Interviewer: A tryptophan sits in a loop at our site on the target, a DUF2188 domain-containing protein from Hyphomicrobiales. The binder is a nanobody, numbered sequentially.

Target: MPIYRLEPVDRDSPHWQRSWHRDVCLVGAASEAEARELAAAVFDQVVRHQGREPLVAPWSNKDLVTCTEADSVPDHMAEGMVALPDGLGGWQLRGQGVDSTEIDS

Starting binder: QVQLVESGGGSAQPGGSLRLSCAVSGSIDGIEAAGWFRQAPGKQRELVARIKVGDGETNYADSVKGRFTISRDNGWNTVYLQSNSLKPEDSAVYYCNVLEWLKDTGLILVYWGQGTQVTVSS

Modelled complex:
């Protein structure tokens, strides 16, 4: 089952207001089209937009997000799953790297 | 083991109403959000409404704001979309989804229903 790396391009584009995440992610999917749909399902949001031009959902836009097959993936990554960067150069917060409970404050 | 089943779709006249339901079976320990998406022929699936578990914040696409209301029962066993003042451009297959945050892995698991058709006469 492929794992796709979706990487934003032009992160300063106003279209990224339609997403709560504007950094790389991994997506387990059978195809690029499915990968983009899963990313949109997780990250798309609606915002008030006062400009004249409509905002588009960025994850499904090939000009705003590239999609390639990933070389390195987290353990247990499977179809239907989305992984976010952990801020430490990895993709998940478990095992030896993340034994602490996430701080909610 | 988690299954989402939509119901309540069908045909409506312009200005009519439909109440969509999404039954959530099974246990989800870490629901982060639930939502409704729709896909019209020849278009990509788009977000219609979302509700977050923590603070209950709701978000609506501009095209449905004021006409559609997302809600849920107390146990998150059913998620609803009350769709009022329906227009022909609301015709689409409507999908509910639920997002589970797998805290220990950092992964987000996406659950989808199979979809329910809404058709509004032109």
């Amino acid at each position: 089952m492929p794992i796709y790396r979706l990487e934003p391009v032009d992160r300063d584009s106003p279209h990224w207001q339609r997403s709560w995440h504007r950094d790389v992610c991994l997506v387990g999917a059978a195809s690029e089209a499915e990968a983009r749909e899963l990313a949109a399902a997780v990250f798309d949001q609606v915002v008030r937009h006062q400009g004249r031009e409509p905002l588009v959902a960025p994850w499904s836009n090939k000009d705003l997000v590239t999609c390639t097959e990933a070389d390195s993936v987290p353990d247990h990554m499977a179809e239907g799953m989305v992984a976010l960067p952990d801020g430490l150069g990895g993709w998940q917060l478990r095992g030896q790297g993340v034994d602490s409970t996430e701080i909610d404050s | 083991q988690v299954q989402l089943v939509e119901s309540g779709g069908g045909s409506a006249q312009p200005g009519g109403s439909l109440r969509l339901s999404c039954a959530v079976s099974g246990s989800i320990d870490g629901i982060e959000a639930a939502g409704w998406f729709r896909q019209a022929p020849g278009k990509q699936r788009e977000l219609v409404a979302r509700i977050k578990v923590g603070d209950g914040e709701t978000n609506y696409a501009d095209s449905v704001k004021g006409r559609f209301t997302i809600s849920r029962d107390n146990g998150w066993n059913t998620v609803y979309l009350q769709s009022n003042s329906l227009k022909p451009e609301d015709s689409a297959v409507y999908y509910c989804n639920v997002l589970e945050w797998l805290k220990d892995t950092g992964l987000i698991l996406v659950y989808w229903g199979q979809g329910t058709q809404v058709t509004v006469s032109s």

How do they meet?

Designer: All structures and binding changes here are computed predictions, not measurements. The binder's CDR3 runs along the target's G80–A83 strand, hydrogen-bonding backbone to backbone. Its framework and CDR2 meet the helix and loop around target A41–V46.

Interviewer: The first trial mutates the binder's CDR3: K to S at position 103 and V to A at position 110. What happens?

Designer: The modelled interface deteriorates, with no reliable pose. K103 has no steady contact, whereas V110 rests on target L38 and bonds to G80's backbone. Alanine may cover L38 poorly, but the mutations aren't separated.

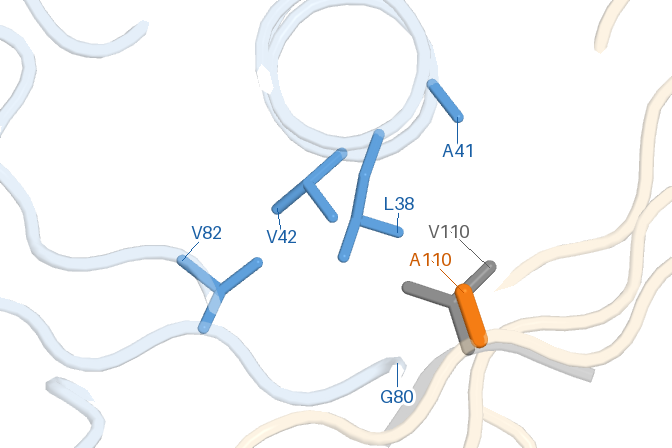
V to A at position 110 near target L38 and G80, with the old side chain gray, the new orange and target residues blue. These views use one predicted model apiece and draw its polar contacts as dashes; a bond that most other predictions lack is treated as absent in the text.

Interviewer: And I to L at position 108?

Designer: Again the modelled interface deteriorates, leaving the pose uncertain. I108 touches target V42 and pairs with V82's backbone. Isoleucine branches close to the backbone, which probably suits this strand pairing better.

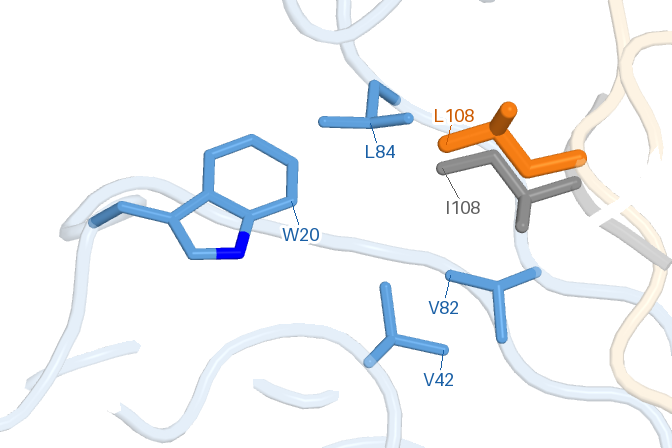
I to L at position 108, near target V42, V82 and L84.

Interviewer: What about E to W at position 32, with L to I at position 99?

Designer: The modelled interface improves, so both carry forward. In CDR1, E32 has no steady partner, but W32 lies against that target tryptophan, W20. CDR3's position 99 keeps touching V42, while binder W101 gains W20 and I108 gains side-chain contact with V82. Aromatic packing plausibly helps, though neither mutation is isolated.

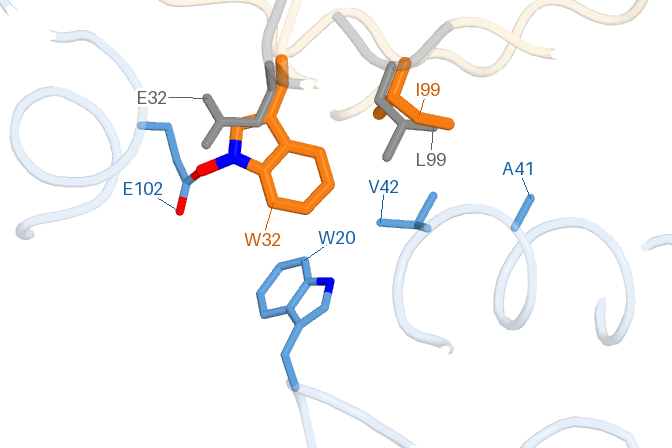
E to W at position 32 and L to I at position 99, near target W20 and V42.

Interviewer: Next, N to V at position 59 and L to W at position 107?

Designer: The modelled interface deteriorates sharply, and no dependable pose emerges. Valine cannot make CDR2 N59's hydrogen bond to target V46's backbone. Tryptophan may crowd L107's place against H76, M77, M81 and A83.

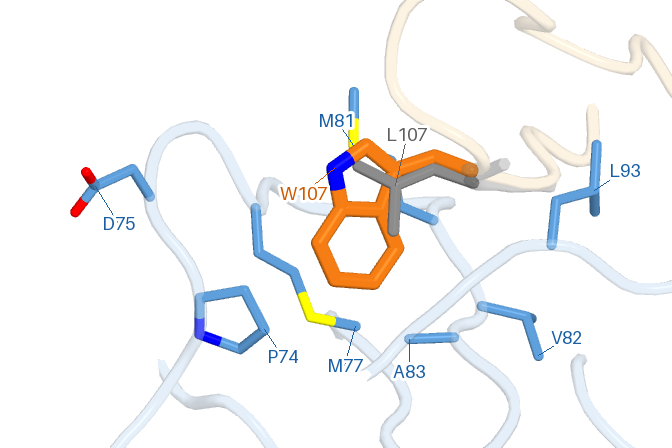
L to W at position 107, near target M77, M81 and A83.

Interviewer: I to V at position 99, plus I to Q at position 108?

Designer: A large deterioration in the modelled interface, with no settled pose. Both isoleucines touch target V42, and I108 also meets V82 and L84. Shortening one and making the other polar probably weakens this hydrophobic cluster.

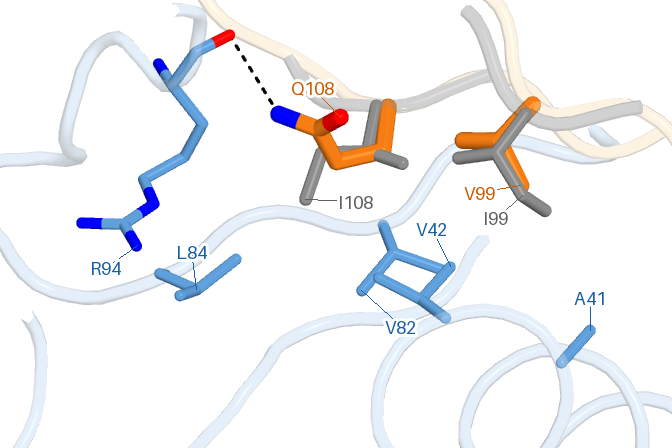
I to V at position 99 and I to Q at position 108, near target V42, V82 and L84.

Interviewer: L to I at position 107 and L to G at position 109?

Designer: The modelled interface deteriorates badly, and the placement becomes unclear. Glycine removes the side chain covering target G80 and M81 and may loosen the strand. Isoleucine alters the shape facing M77 and A83. Either could be responsible.

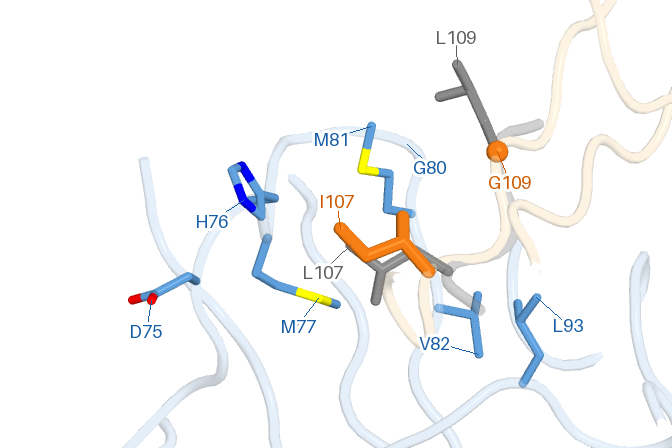
L to I at position 107 and L to G at position 109, near target M77, G80 and M81.

Interviewer: What does T to V at position 105 do?

Designer: It makes the modelled interface deteriorate greatly, without a trustworthy pose. T105, in CDR3, only grazes target H76, Q92 and L93, so contacts don't explain this. Its hydroxyl might support the loop's shape.

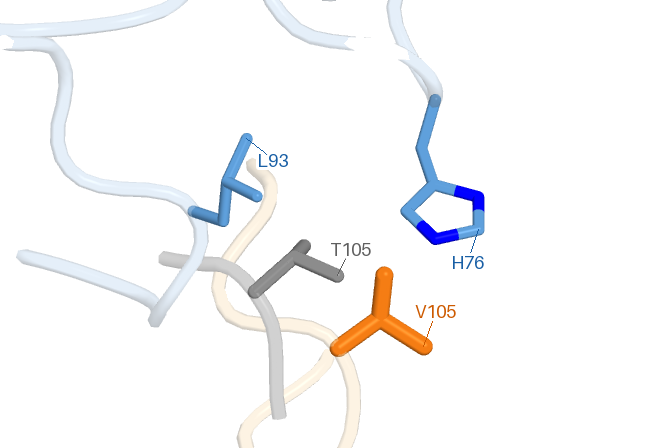
T to V at position 105, near target H76 and L93.

Interviewer: And L to R at position 109?

Designer: Here the modelled interface improves greatly, and arginine joins the best design so far. It keeps leucine's contact with target M81 but not G80, and binder R50 loses its bond to V42. That doesn't explain the gain. Target E79 could offer a favorable charge nearby, but no salt bridge is predicted.

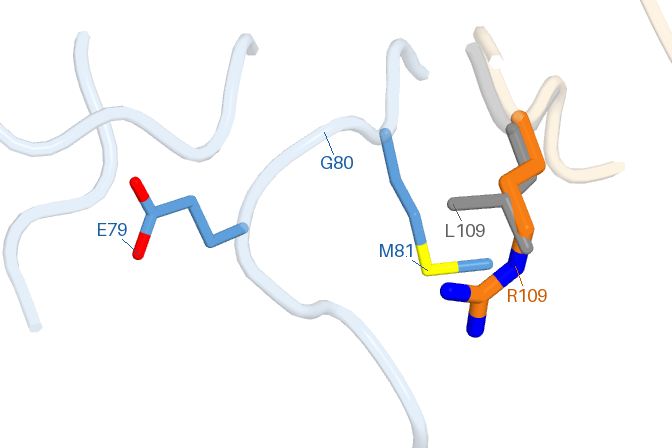
L to R at position 109, near target E79, G80 and M81.

Interviewer: In CDR2, R to W at position 50 and E to Y at position 57?

Designer: The modelled interface deteriorates steeply, yielding no credible pose. R50 bonds to the backbone of target A41 and D44, while E57 has no steady contact. The new rings may be too bulky.

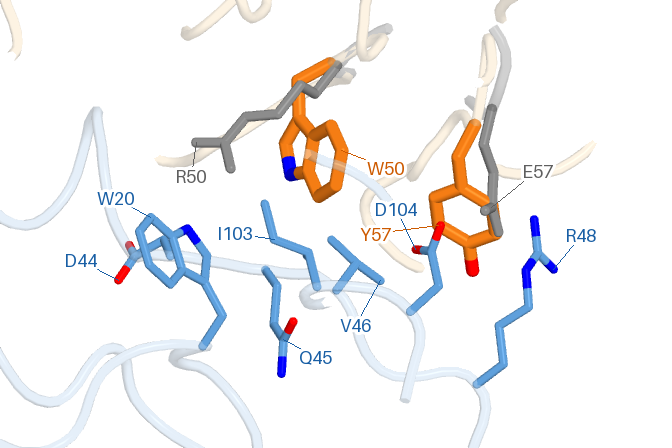
R to W at position 50 and E to Y at position 57, laid onto the earlier pose near target D44, Q45 and V46.

Interviewer: What about R to G at position 50?

Designer: The modelled interface improves, and glycine stays. Arginine's hydrogen bonds go, and G50 merely brushes target Q45. The pose shifts: binder W32 and K52 gain V46, F37 gains Q45, and W112 leaves A41. Removing the side chain seems to let this target loop settle closer.

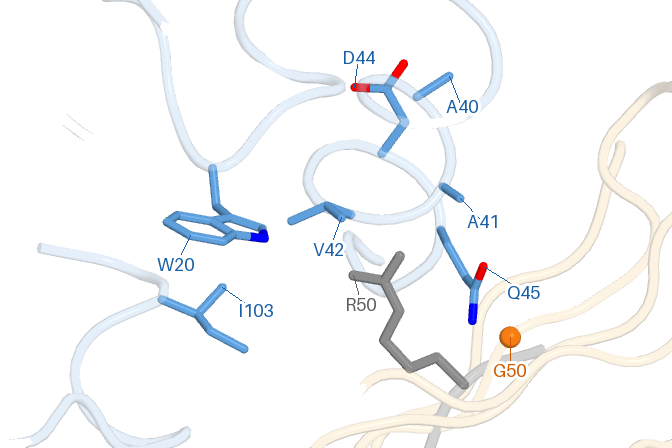
R to G at position 50, near target A41, D44 and Q45.

Interviewer: I to L at position 99, together with T to S at position 105?

Designer: With that pair, the modelled interface deteriorates. L99 touches target V42 and adds Q45, while S105 grazes only Q92. Binder L102, I108 and W112 gain contacts, but W32 loses target S100, W101 loses W20 and L107 loses H76. Those losses may outweigh the gains.

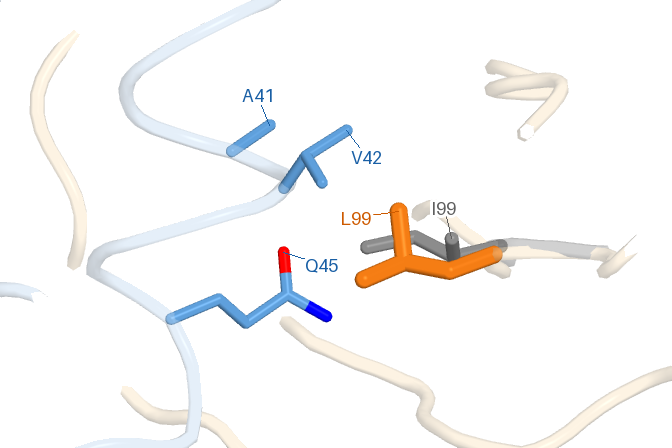
I to L at position 99, near target A41, V42 and Q45.

Interviewer: And L to W at position 107 alone?

Designer: The modelled interface deteriorates heavily, with no secure placement. Leucine sits against target H76, M77 and A83, where a double ring apparently doesn't fit.

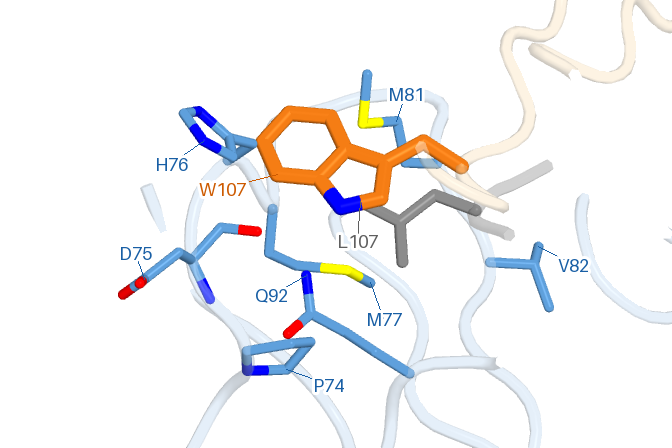
L to W at position 107, laid onto the earlier pose near target H76, M77 and M81.

Interviewer: How does I to L at position 108 fare in the best design so far?

Designer: The modelled interface deteriorates here too. Leucine keeps the backbone bond to target V82 but loses the packing against V42, V82 and L84. The pose shifts, gaining contacts with M81, H76 and A41 but surrendering those of binder W32, F37 and K52 with Q45 and V46. Shape seems to matter as well as hydrophobicity.

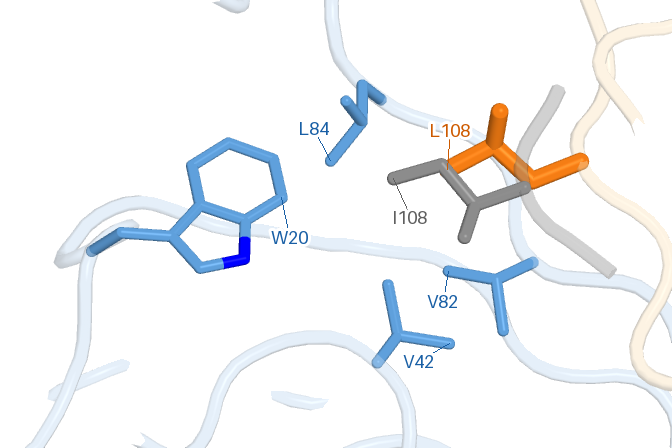
I to L at position 108, near target W20, V42, V82 and L84.

Interviewer: In CDR1, G to E at position 35?

Designer: A severe deterioration of the modelled interface follows, and the pose is unresolved. G35 lightly touches target Q45, so glutamate probably pushes bulk and charge into a tight space.

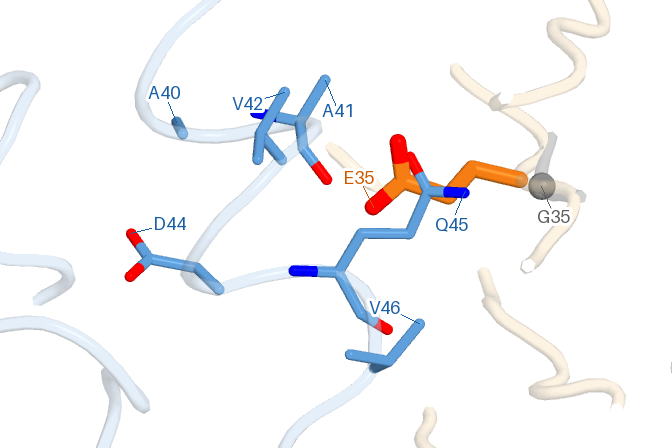
G to E at position 35, laid onto the earlier pose near target A41, D44 and Q45.

Interviewer: R to N at position 109?

Designer: The modelled interface deteriorates markedly, giving no reliable arrangement. Asparagine lacks both arginine's charge and the long stem that can lie against target M81.

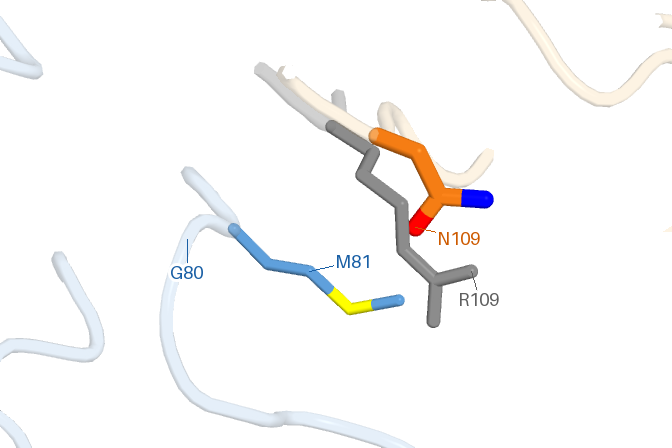
R to N at position 109, laid onto the earlier pose near target G80 and M81.

Interviewer: And R to Y at position 109?

Designer: That also makes the modelled interface deteriorate sharply, with the pose in doubt. Size alone is evidently insufficient: a rigid ring may fit target M81 less well than a flexible chain.

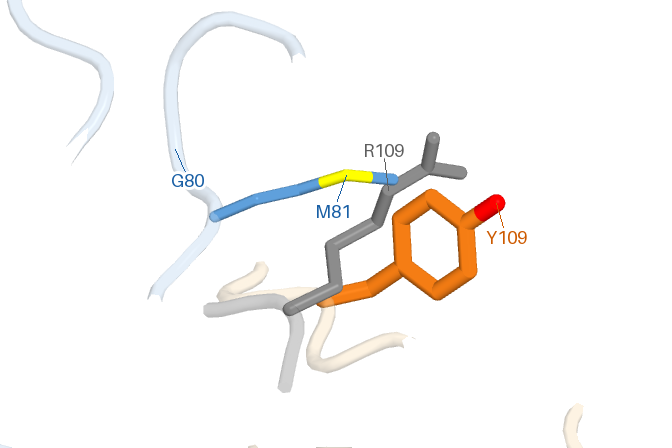
R to Y at position 109, laid onto the earlier pose near target G80 and M81.

Interviewer: G to S at position 50, with V to T at position 110?

Designer: The modelled interface deteriorates greatly, and no convincing pose remains. Serine may crowd target Q45, while threonine puts a hydroxyl where valine meets hydrophobic L38. Their effects can't be separated.

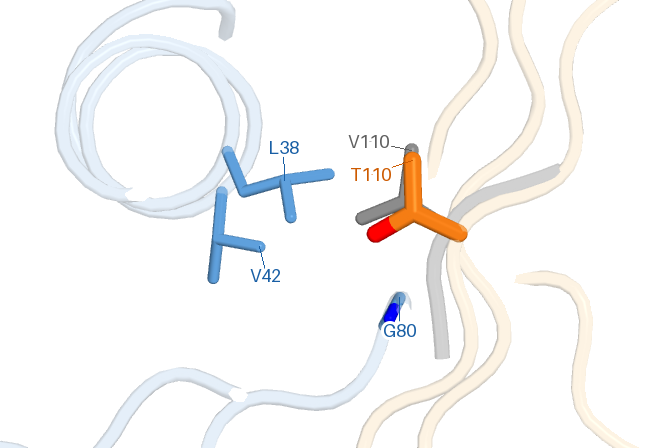
V to T at position 110, laid onto the earlier pose near target L38, V42 and G80.

Interviewer: G to Q at position 35?

Designer: Once more, the modelled interface deteriorates steeply. Glutamine gains a hydrogen bond to target A41's backbone, but the pose shifts: binder W32 loses V46 and S100, and F37 loses Q45. Since glutamate also fares badly, bulk is the likely problem.

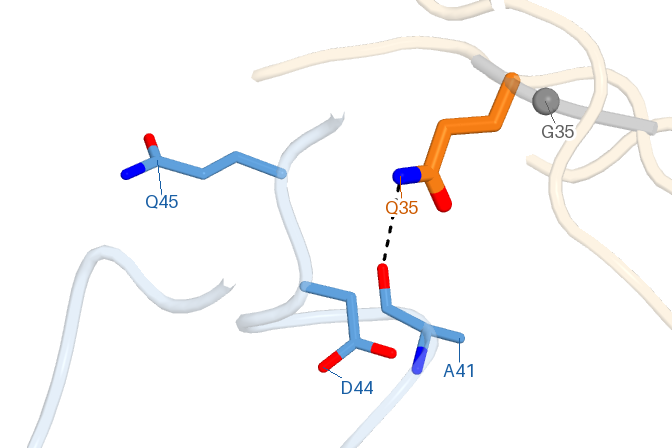
G to Q at position 35, near target A41, D44 and Q45.

Interviewer: Which design is best overall?

Designer: The one with W32, G50, I99 and R109. Its modelled interface is confidently predicted and greatly improved over the start.

Final binder: QVQLVESGGGSAQPGGSLRLSCAVSGSIDGIWAAGWFRQAPGKQRELVAGIKVGDGETNYADSVKGRFTISRDNGWNTVYLQSNSLKPEDSAVYYCNVIEWLKDTGLIRVYWGQGTQVTVSS

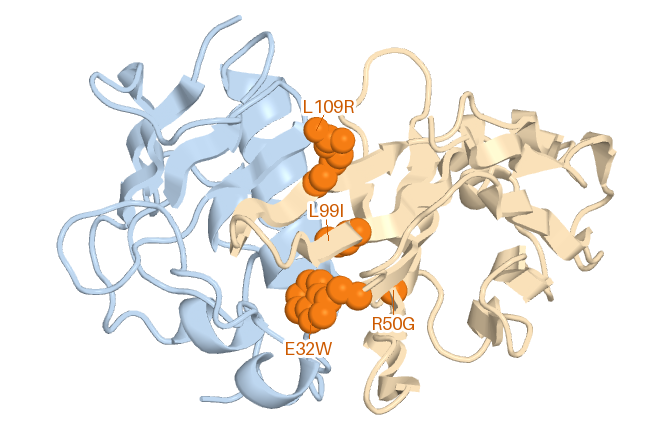
The final complex, with the target pale blue, the binder pale orange and side chains differing from the start as orange spheres.

Interviewer: What does this target want from a binder?

Designer: The predictions favor a CDR3 paired with the target's strand: I108 against V42, V82 and L84, and V110 against L38. Alongside, they favor leucine at 107 by M77 and A83, arginine at 109 over M81, and threonine at 105. The best design also has I99 on V42, with W32 and W101 against target W20.

Glycines at binder positions 35 and 50 appear to leave room for target Q45, which touches F37 and L47 and hydrogen-bonds with A34, N59 and N97. The predictions argue against bulk at 35, rings at 107 or 109, a short side chain at 109, and even leucine at 108.